Scientist: The target is a DUF4303 domain-containing protein, possibly a single domain of it, and the binder is a 65-residue minibinder.

Target sequence: MAERLRPEVLAAANINPNTRLATDYLNHFNNVVMMLELVPDMPDCAEDVVGWTPLAYDDYFRGSHFRERDLAIYAWEQADPAIRSDFDAAVTHLDCAMAEAIDLVSRFDGSDPVAAERLRGLVDDRLKPLIATASGIINGPPSVHAAFFDSSESEAQAAVDELFP

Starting binder: MRRITISELREILSPDQYAFFLENGERFKAAGPNEGPFRYFARWAIAAVKQRLGPEVEVYIMADS

The predicted pose of the binder on its target:
């Protein structure tokens, strides 16, 4: 196991060698936040998100198909307790904000502009910043790593226009 | 700029990201390829690639040839 914590082994599994945490865990939030952002414009996305539930870091990987899931769990167990404590606090805030957003969406009929504005606020002012905070704990400040949703719209549009003809 | 095919995404993205990409791309493009839902999906896809390769990488995702 100590040989499995070598920086090059961790990096090959997309685990940060310094923090011993993997941003792969944040996919538990990112995919759902993308769907939540769409709900005002595409209300059937609500059905995709209402099943979301909190998952602890180790339970997320245990339930996944990642080849390196056992390494991700082991590295997390060996992470600096101060880093892990900061990360757990960020995740607690994320879980709370997610639960609020999903509760709002579960009652959403798609025509209420007040609910839509509330949802946009939860996404833009709480969820996205909290995901950026969690990512920064794993990999460093946001200026070093682009926020997950910060790609320019024109760059993104050009990059995928030819997909799914 | 790095040109990445859909087949190459399987090797770059995590299993969860790749499944999400395949399951939702056609749905969002059918809703309007120049409309908000597909634009948000495109931003998500680029961000997912940058999460794996690094934030400085400029990316173009394309169909397999």
């Amino acid at each position: 196991m100590a040989e499995r914590l070598r920086p090059e082994v961790l990096a090959a599994a997309n685990i940060n060698p310094n923090t011993r945490l993997a941003t792969d865990y944040l996919n538990h939030f990112n995919n759902v936040v993308m769907m939540l952002e769409l709900v005002p414009d595409m209300p059937d996305c609500a059905e995709d998100v209402v099943g979301w539930t909190p998952l602890a870091y180790d339970d997320y990987f245990r339930g996944s198909h990642f080849r390196e899931r056992d390494l991700a769990i082991y590295a997390w167990e060996q992470a600096d307790p101060a880093i892990r404590s900061d990360f757990d606090a960020a995740v607690t805030h994320l879980d709370c904000a997610m639960a609020e957003a999903i509760d709002l969406v579960s009652r959403f009929d798609g025509s209420d502009p007040v609910a839509a504005e509330r949802l946009r606020g939860l996404v833009d002012d709480r969820l996205k910043p909290l995901i950026a905070t969690a990512s920064g704990i794993i990999n460093g400040p946001p200026s070093v790593h682009a926020a997950f949703f910060d790609s320019s719209e024109s760059e993104a549009q050009a990059a995928v226009d030819e997909l799914f003809p | 700029m790095r040109r990445i095919t859909i087949s190459e995404l399987r090797e770059i993205l995590s299993p969860d990201q790749y499944a999400f990409f395949l399951e939702n791309g056609e749905r969002f493009k059918a809703a309007g390829p120049n409309e908000g839902p597909f634009r948000y999906f495109a931003r998500w896809a680029i961000a997912a690639v940058k999460q794996r390769l690094g934030p400085e990488v400029e990316v173009y995702i394309m169909a397999d040839s």

What is the site like?

Colleague: The structures and binding effects discussed here are all computed, not measured. The target offers a hydrophobic patch of M34, M35, L38 and M42, bordered by asparagines and acidic residues, and an acidic tail carrying nonpolar V160, L163 and F164. The binder meets these mainly with helices 2 and 3.

Scientist: In the first round, is A48E/R52L an upgrade over the starting binder?

Colleague: No, it's a predicted downgrade, so the start remains the current lead. In helix 3, binder A48 grazes target F148, while binder R52 rests on target N14 and pairs with target D24. The variant cannot be placed reliably. Adding negative charge and removing positive charge may suit this acidic target poorly.

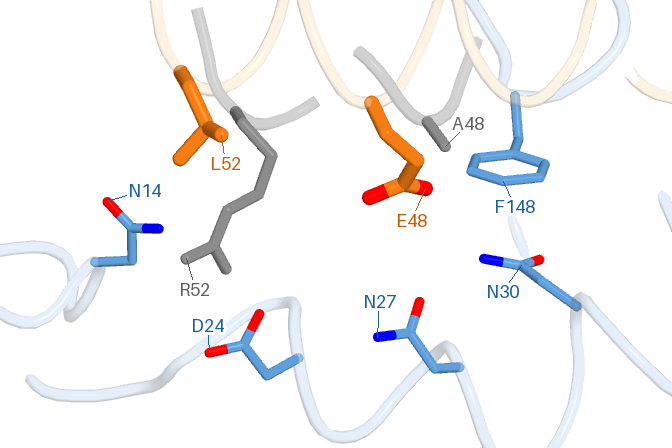
A48E/R52L is overlaid on the earlier pose near target N14, D24 and F148, with old side chains gray, new ones orange and target residues blue. Each close-up shows one of several predicted models, with close polar atoms joined by dashes; the text counts only contacts that most of the models share.

Scientist: What's the binding verdict on P37Y/R52Q?

Colleague: Unfavorable: weaker predicted binding. Binder P37, in helix 3, sits against target L38 and M42, where tyrosine may be too bulky. Glutamine at binder position 52 also cannot form a salt bridge. No trustworthy pose emerges, and the two effects can't be separated here.

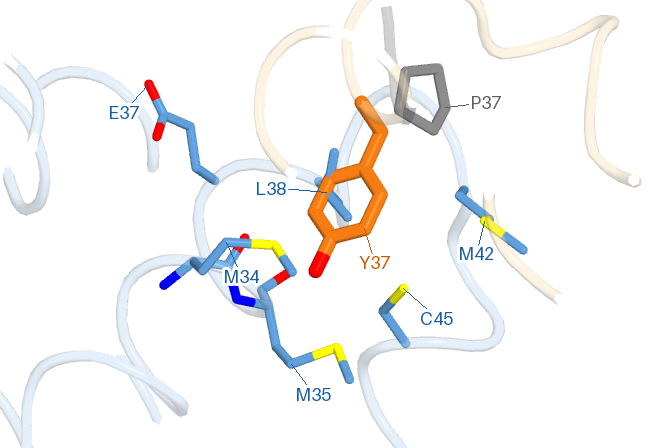
P37Y is overlaid on the earlier pose beside target L38 and M42.

Scientist: Is F20N/Q51T a gain-of-affinity pair?

Colleague: No, it reduces predicted affinity. Binder F20, in helix 2, lies across target N31, M34 and M35, and binder Q51, in helix 3, meets target T23. The new contacts are uncertain, but methionines pack well against aromatic rings, and a small polar asparagine is probably a poor replacement.

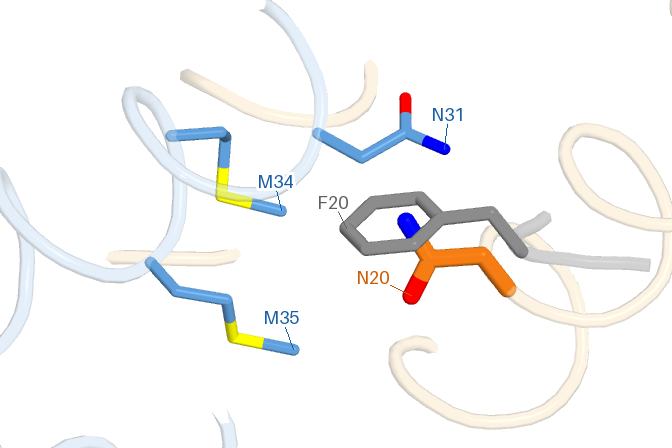
F20N is shown on the earlier pose with target N31, M34 and M35.

Scientist: Would Y60E/A63E strengthen how the binder grips the target?

Colleague: No, it weakens the modelled grip. Binder Y60, on strand 2, contacts target A159, and the binder's loop residue A63 brushes target E162 and L163. The variant's placement is unresolved, though two new carboxylates could be repelled by the acidic tail.

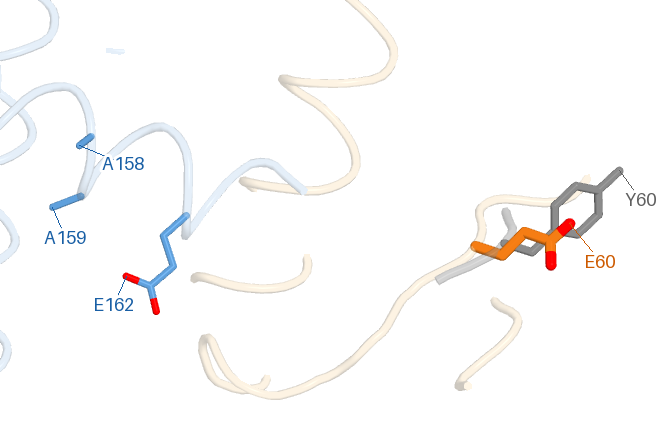
Y60E is shown with target A158, A159 and E162.

Scientist: Is R27K/R52L an upgrade over the current lead?

Colleague: No, it's a computed downgrade. Binder R27, in helix 2, touches target M42 and forms salt bridges with target D44 and D48. Lysine keeps the charge but may span two acids less well, while R52L again removes the partner of target D24. Without a dependable pose, either could be responsible.

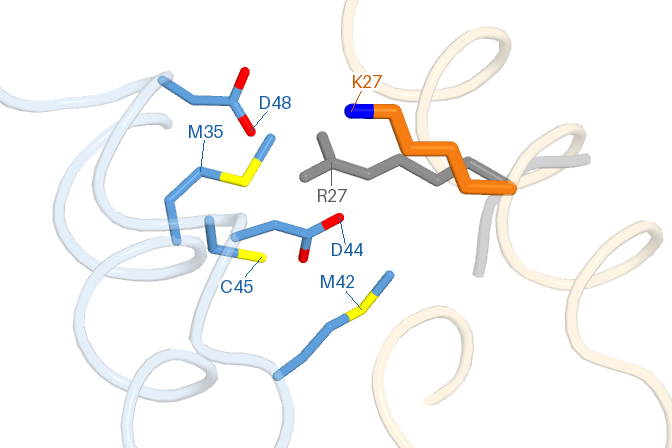
R27K is overlaid on the earlier pose near target M42, D44 and D48.

Scientist: What's the verdict on A48E/M62Q?

Colleague: Unfavorable: binding is expected to weaken. Binder A48 only skims target F148, as binder M62, on strand 2, skims target L163. Such light contacts explain little, and the new arrangement is uncertain. A48E has now appeared in two losing pairs, which casts suspicion on it without isolating it.

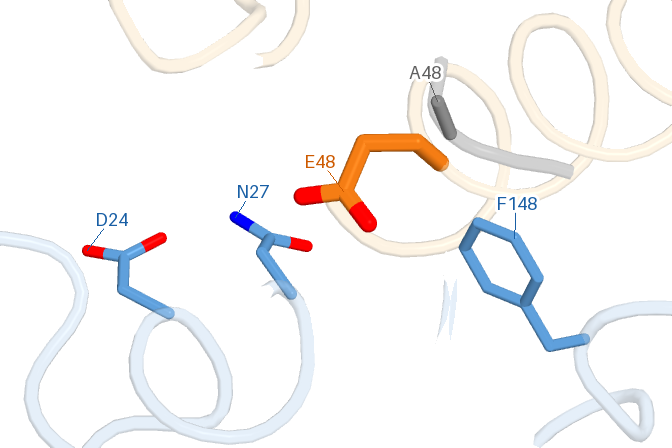
A48E is shown on the earlier pose with target D24, N27 and F148.

Scientist: Does S14P/F38R bring a gain in affinity?

Colleague: Yes, predicted affinity improves greatly, and this becomes the current lead. At binder loop position 14, proline keeps serine's contact with target F66 but gives up its hydrogen bond to target N27. Nearby, binder D16 switches its hydrogen bonding from target Y60 to target H65. In helix 3, binder R38 reaches target V160 and F164, where phenylalanine met only V160. Proline may stiffen the loop, and arginine may suit the acidic tail, but neither can take sole credit.

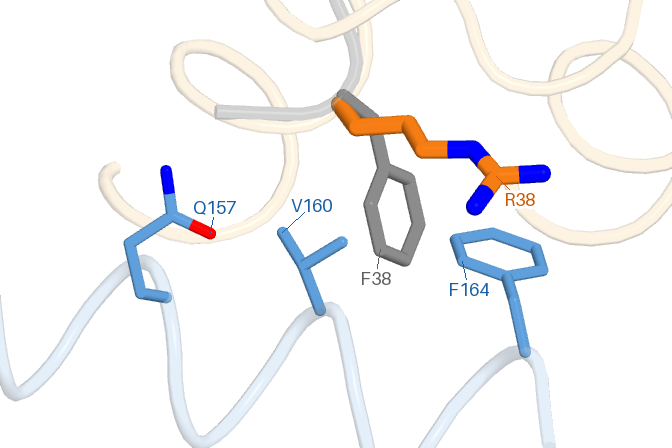
F38R is shown with target Q157, V160 and F164.

Scientist: Would R38Y/Q51T tighten the grip?

Colleague: No, the predicted grip is far weaker, with no reliable pose. In the lead, binder R38 lies against the tail, and binder Q51 touches target T23 and hydrogen-bonds to target N27. An aromatic ring may undo what arginine offers, and threonine may be too short for that bond.

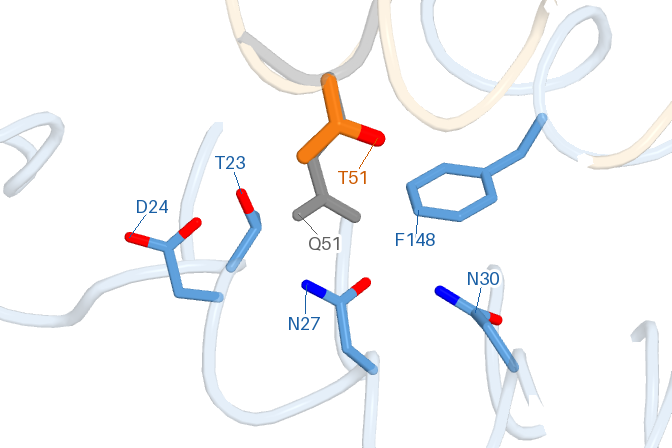
Q51T is overlaid on the earlier pose near target T23, N27 and N30.

Scientist: Is R43W/A63K an upgrade?

Colleague: No, it's a large predicted downgrade. Binder R43, in helix 3, forms a salt bridge with target E153, whereas tryptophan merely leans on it. Binder R39 loses its bridge to the same glutamate. Binder position 63 grazes target E162 either way, so the lost pairing or tryptophan's bulk is a plausible cause.

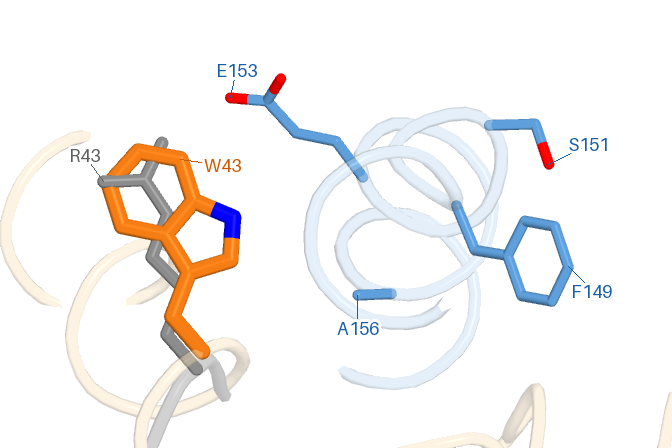
R43W is shown with target S151, E153 and A156.

Scientist: What's the binding verdict on Y40I?

Colleague: Favorable: stronger computed binding, so it joins the current lead. On binder helix 3, isoleucine keeps tyrosine's contacts with target E37 and L38 and adds target M34, although binder F41 loses target L163. This substitution stands alone, so the credit is its own. A compact, branched side chain seems to fit the hydrophobic patch better.

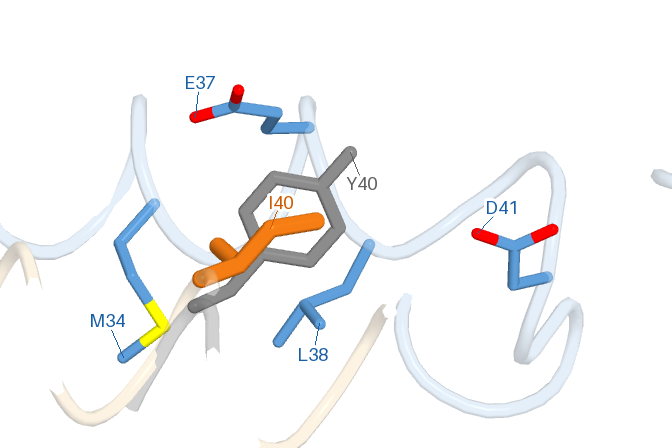
Y40I is shown with target M34, E37 and L38.

Scientist: Is R38K/I46L a gain-of-affinity pair?

Colleague: No, predicted affinity is essentially unchanged, and the lead stays. Binder R38 here contacts target V160 and pairs with target D161; lysine keeps the first and trades the second for target F164. In helix 3, binder I46 has no stable partner, while leucine reaches target S151, E155 and A159. Binder I61 loses target L163, so gains and losses may cancel.

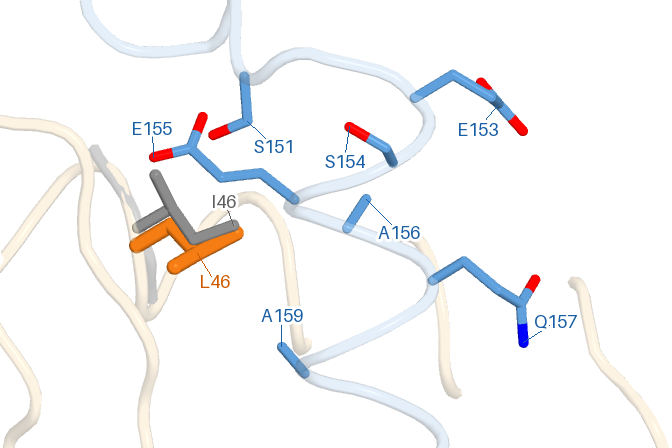
I46L is shown with target S151, E155 and A159.

Scientist: Would A31W strengthen the grip?

Colleague: No, it sharply weakens the modelled grip. Binder A31, in helix 2, only just reaches target M42, and the tryptophan variant has no convincing placement. A light contact need not mean spare room, and the large ring probably crowds the interface.

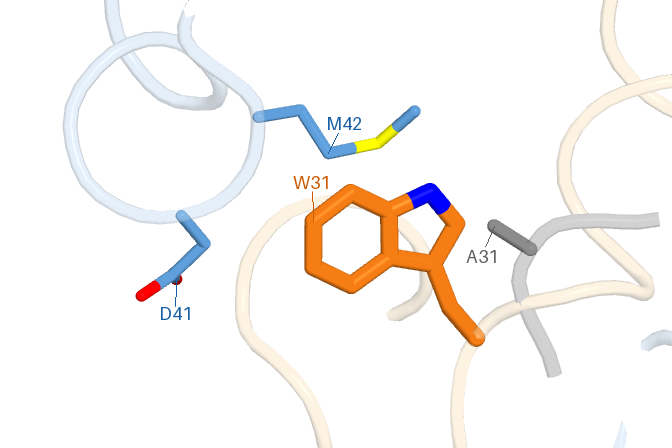
A31W is overlaid on the earlier pose beside target D41 and M42.

Scientist: Is F28V/I61L an upgrade over the current lead?

Colleague: Yes, it's a predicted upgrade, and both substitutions carry forward. Binder F28, in helix 2, contacts target M34, L38 and M42. Valine exchanges target M34 for L163, while binder N24 picks up that methionine. On strand 2, binder position 61 moves from target L163 to V160 and gains a backbone hydrogen bond to target Q157. The tail may settle better this way, though either substitution could drive that.

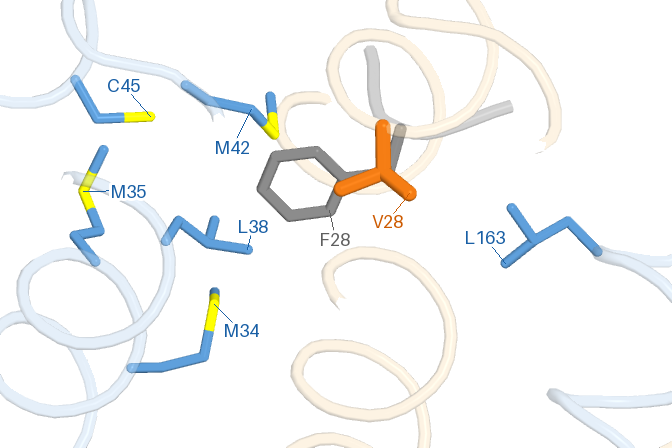
F28V is shown with target M34, L38, M42 and L163.

Scientist: What's the verdict on I46V/Y60L?

Colleague: Indifferent: no real change in predicted binding, so neither is kept. Binder I46 now rests on target A156, which the shorter valine hardly reaches. Binder Y60 contacts target Q157 and hydrogen-bonds to target D161, while leucine meets target E155 instead. The pose shifts, and new contacts along the tail may offset those lost.

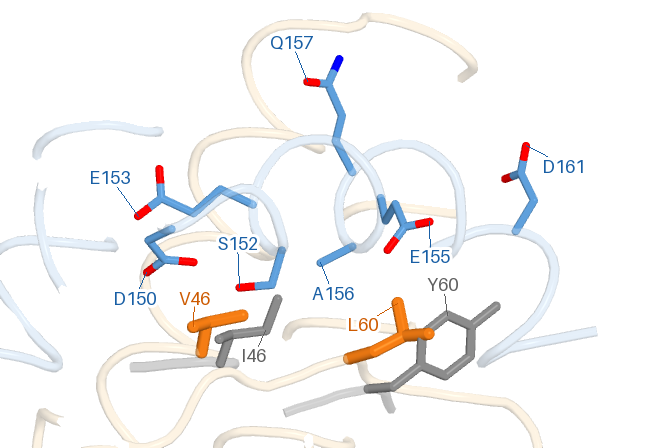
I46V/Y60L is shown with target E155, A156, Q157 and D161.

Scientist: Does R38Q/R43E raise affinity?

Colleague: No, computed affinity is about the same, and the lead stands. Binder position 38 contacts target L163 as either arginine or glutamine. Binder R43 by now only skims target S151 and A156, and glutamate settles against that alanine. Binder R39 loses a salt bridge to target E155, but packing is gained elsewhere. Positive charge at binder positions 38 and 43 appears dispensable in this lead.

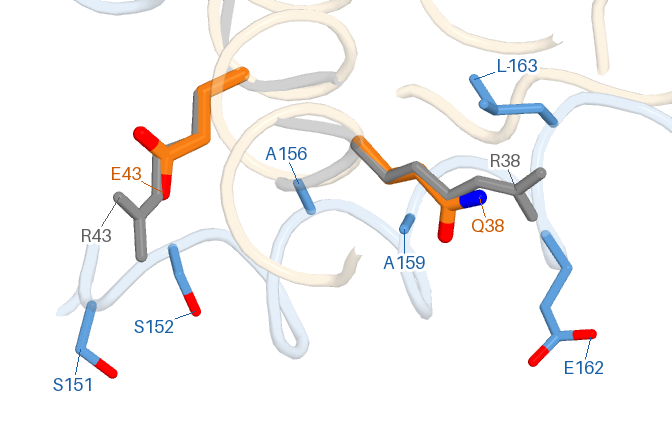
R38Q/R43E is shown with target S151, A156 and L163.

Scientist: Would F21L/R52Q strengthen the binder's hold?

Colleague: No, predicted binding stays roughly where it was, so the lead is retained. Binder F21, in helix 2, touches target F164, while leucine finds no lasting partner. Binder Q52 only brushes target N14 and D24, losing arginine's salt bridge. Binder F41 picks up target F164, perhaps compensating. The bridge looks optional here, which cautions against blaming the earlier setbacks on its loss alone.

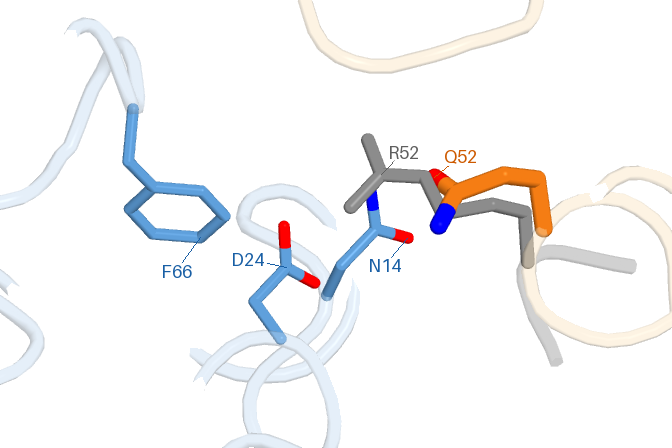
R52Q is shown with target N14, D24 and F66.

Scientist: Which design comes out best overall?

Colleague: The one carrying S14P/F28V/F38R/Y40I/I61L. Its predicted binding is far better than the start's, and its interface is modelled with confidence.

Final binder: MRRITISELREILPPDQYAFFLENGERVKAAGPNEGPRRIFARWAIAAVKQRLGPEVEVYLMADS

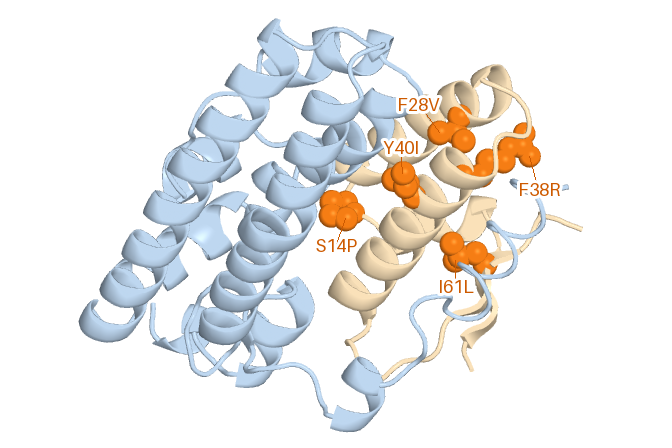
The whole final complex shows the target in pale blue and the binder in pale orange, with side chains that differ from the start as orange spheres.

Scientist: So what does this target want from a binder?

Colleague: The predictions favor hydrophobic cover for the methionine-rich patch: aromatic binder F20 and W44, alongside compact I40 and V28. Around it, they favor hydrogen bonds from binder D16 to target H65 and from binder Q17 and Q51 to the target's asparagines, with binder P14 against target F66 and binder R27 paired with target D48. Along the tail, binder K29, Y60 and L61 supply packing, and binder position 38 does well with a long polar side chain, whether arginine, lysine or glutamine.

They disfavor tryptophan at binder position 31. Less certainly, because those substitutions come in pairs, they argue against aromatics at binder positions 37, 38 and 43, a small polar residue at 20, threonine at 51, and glutamate at 48 or 60.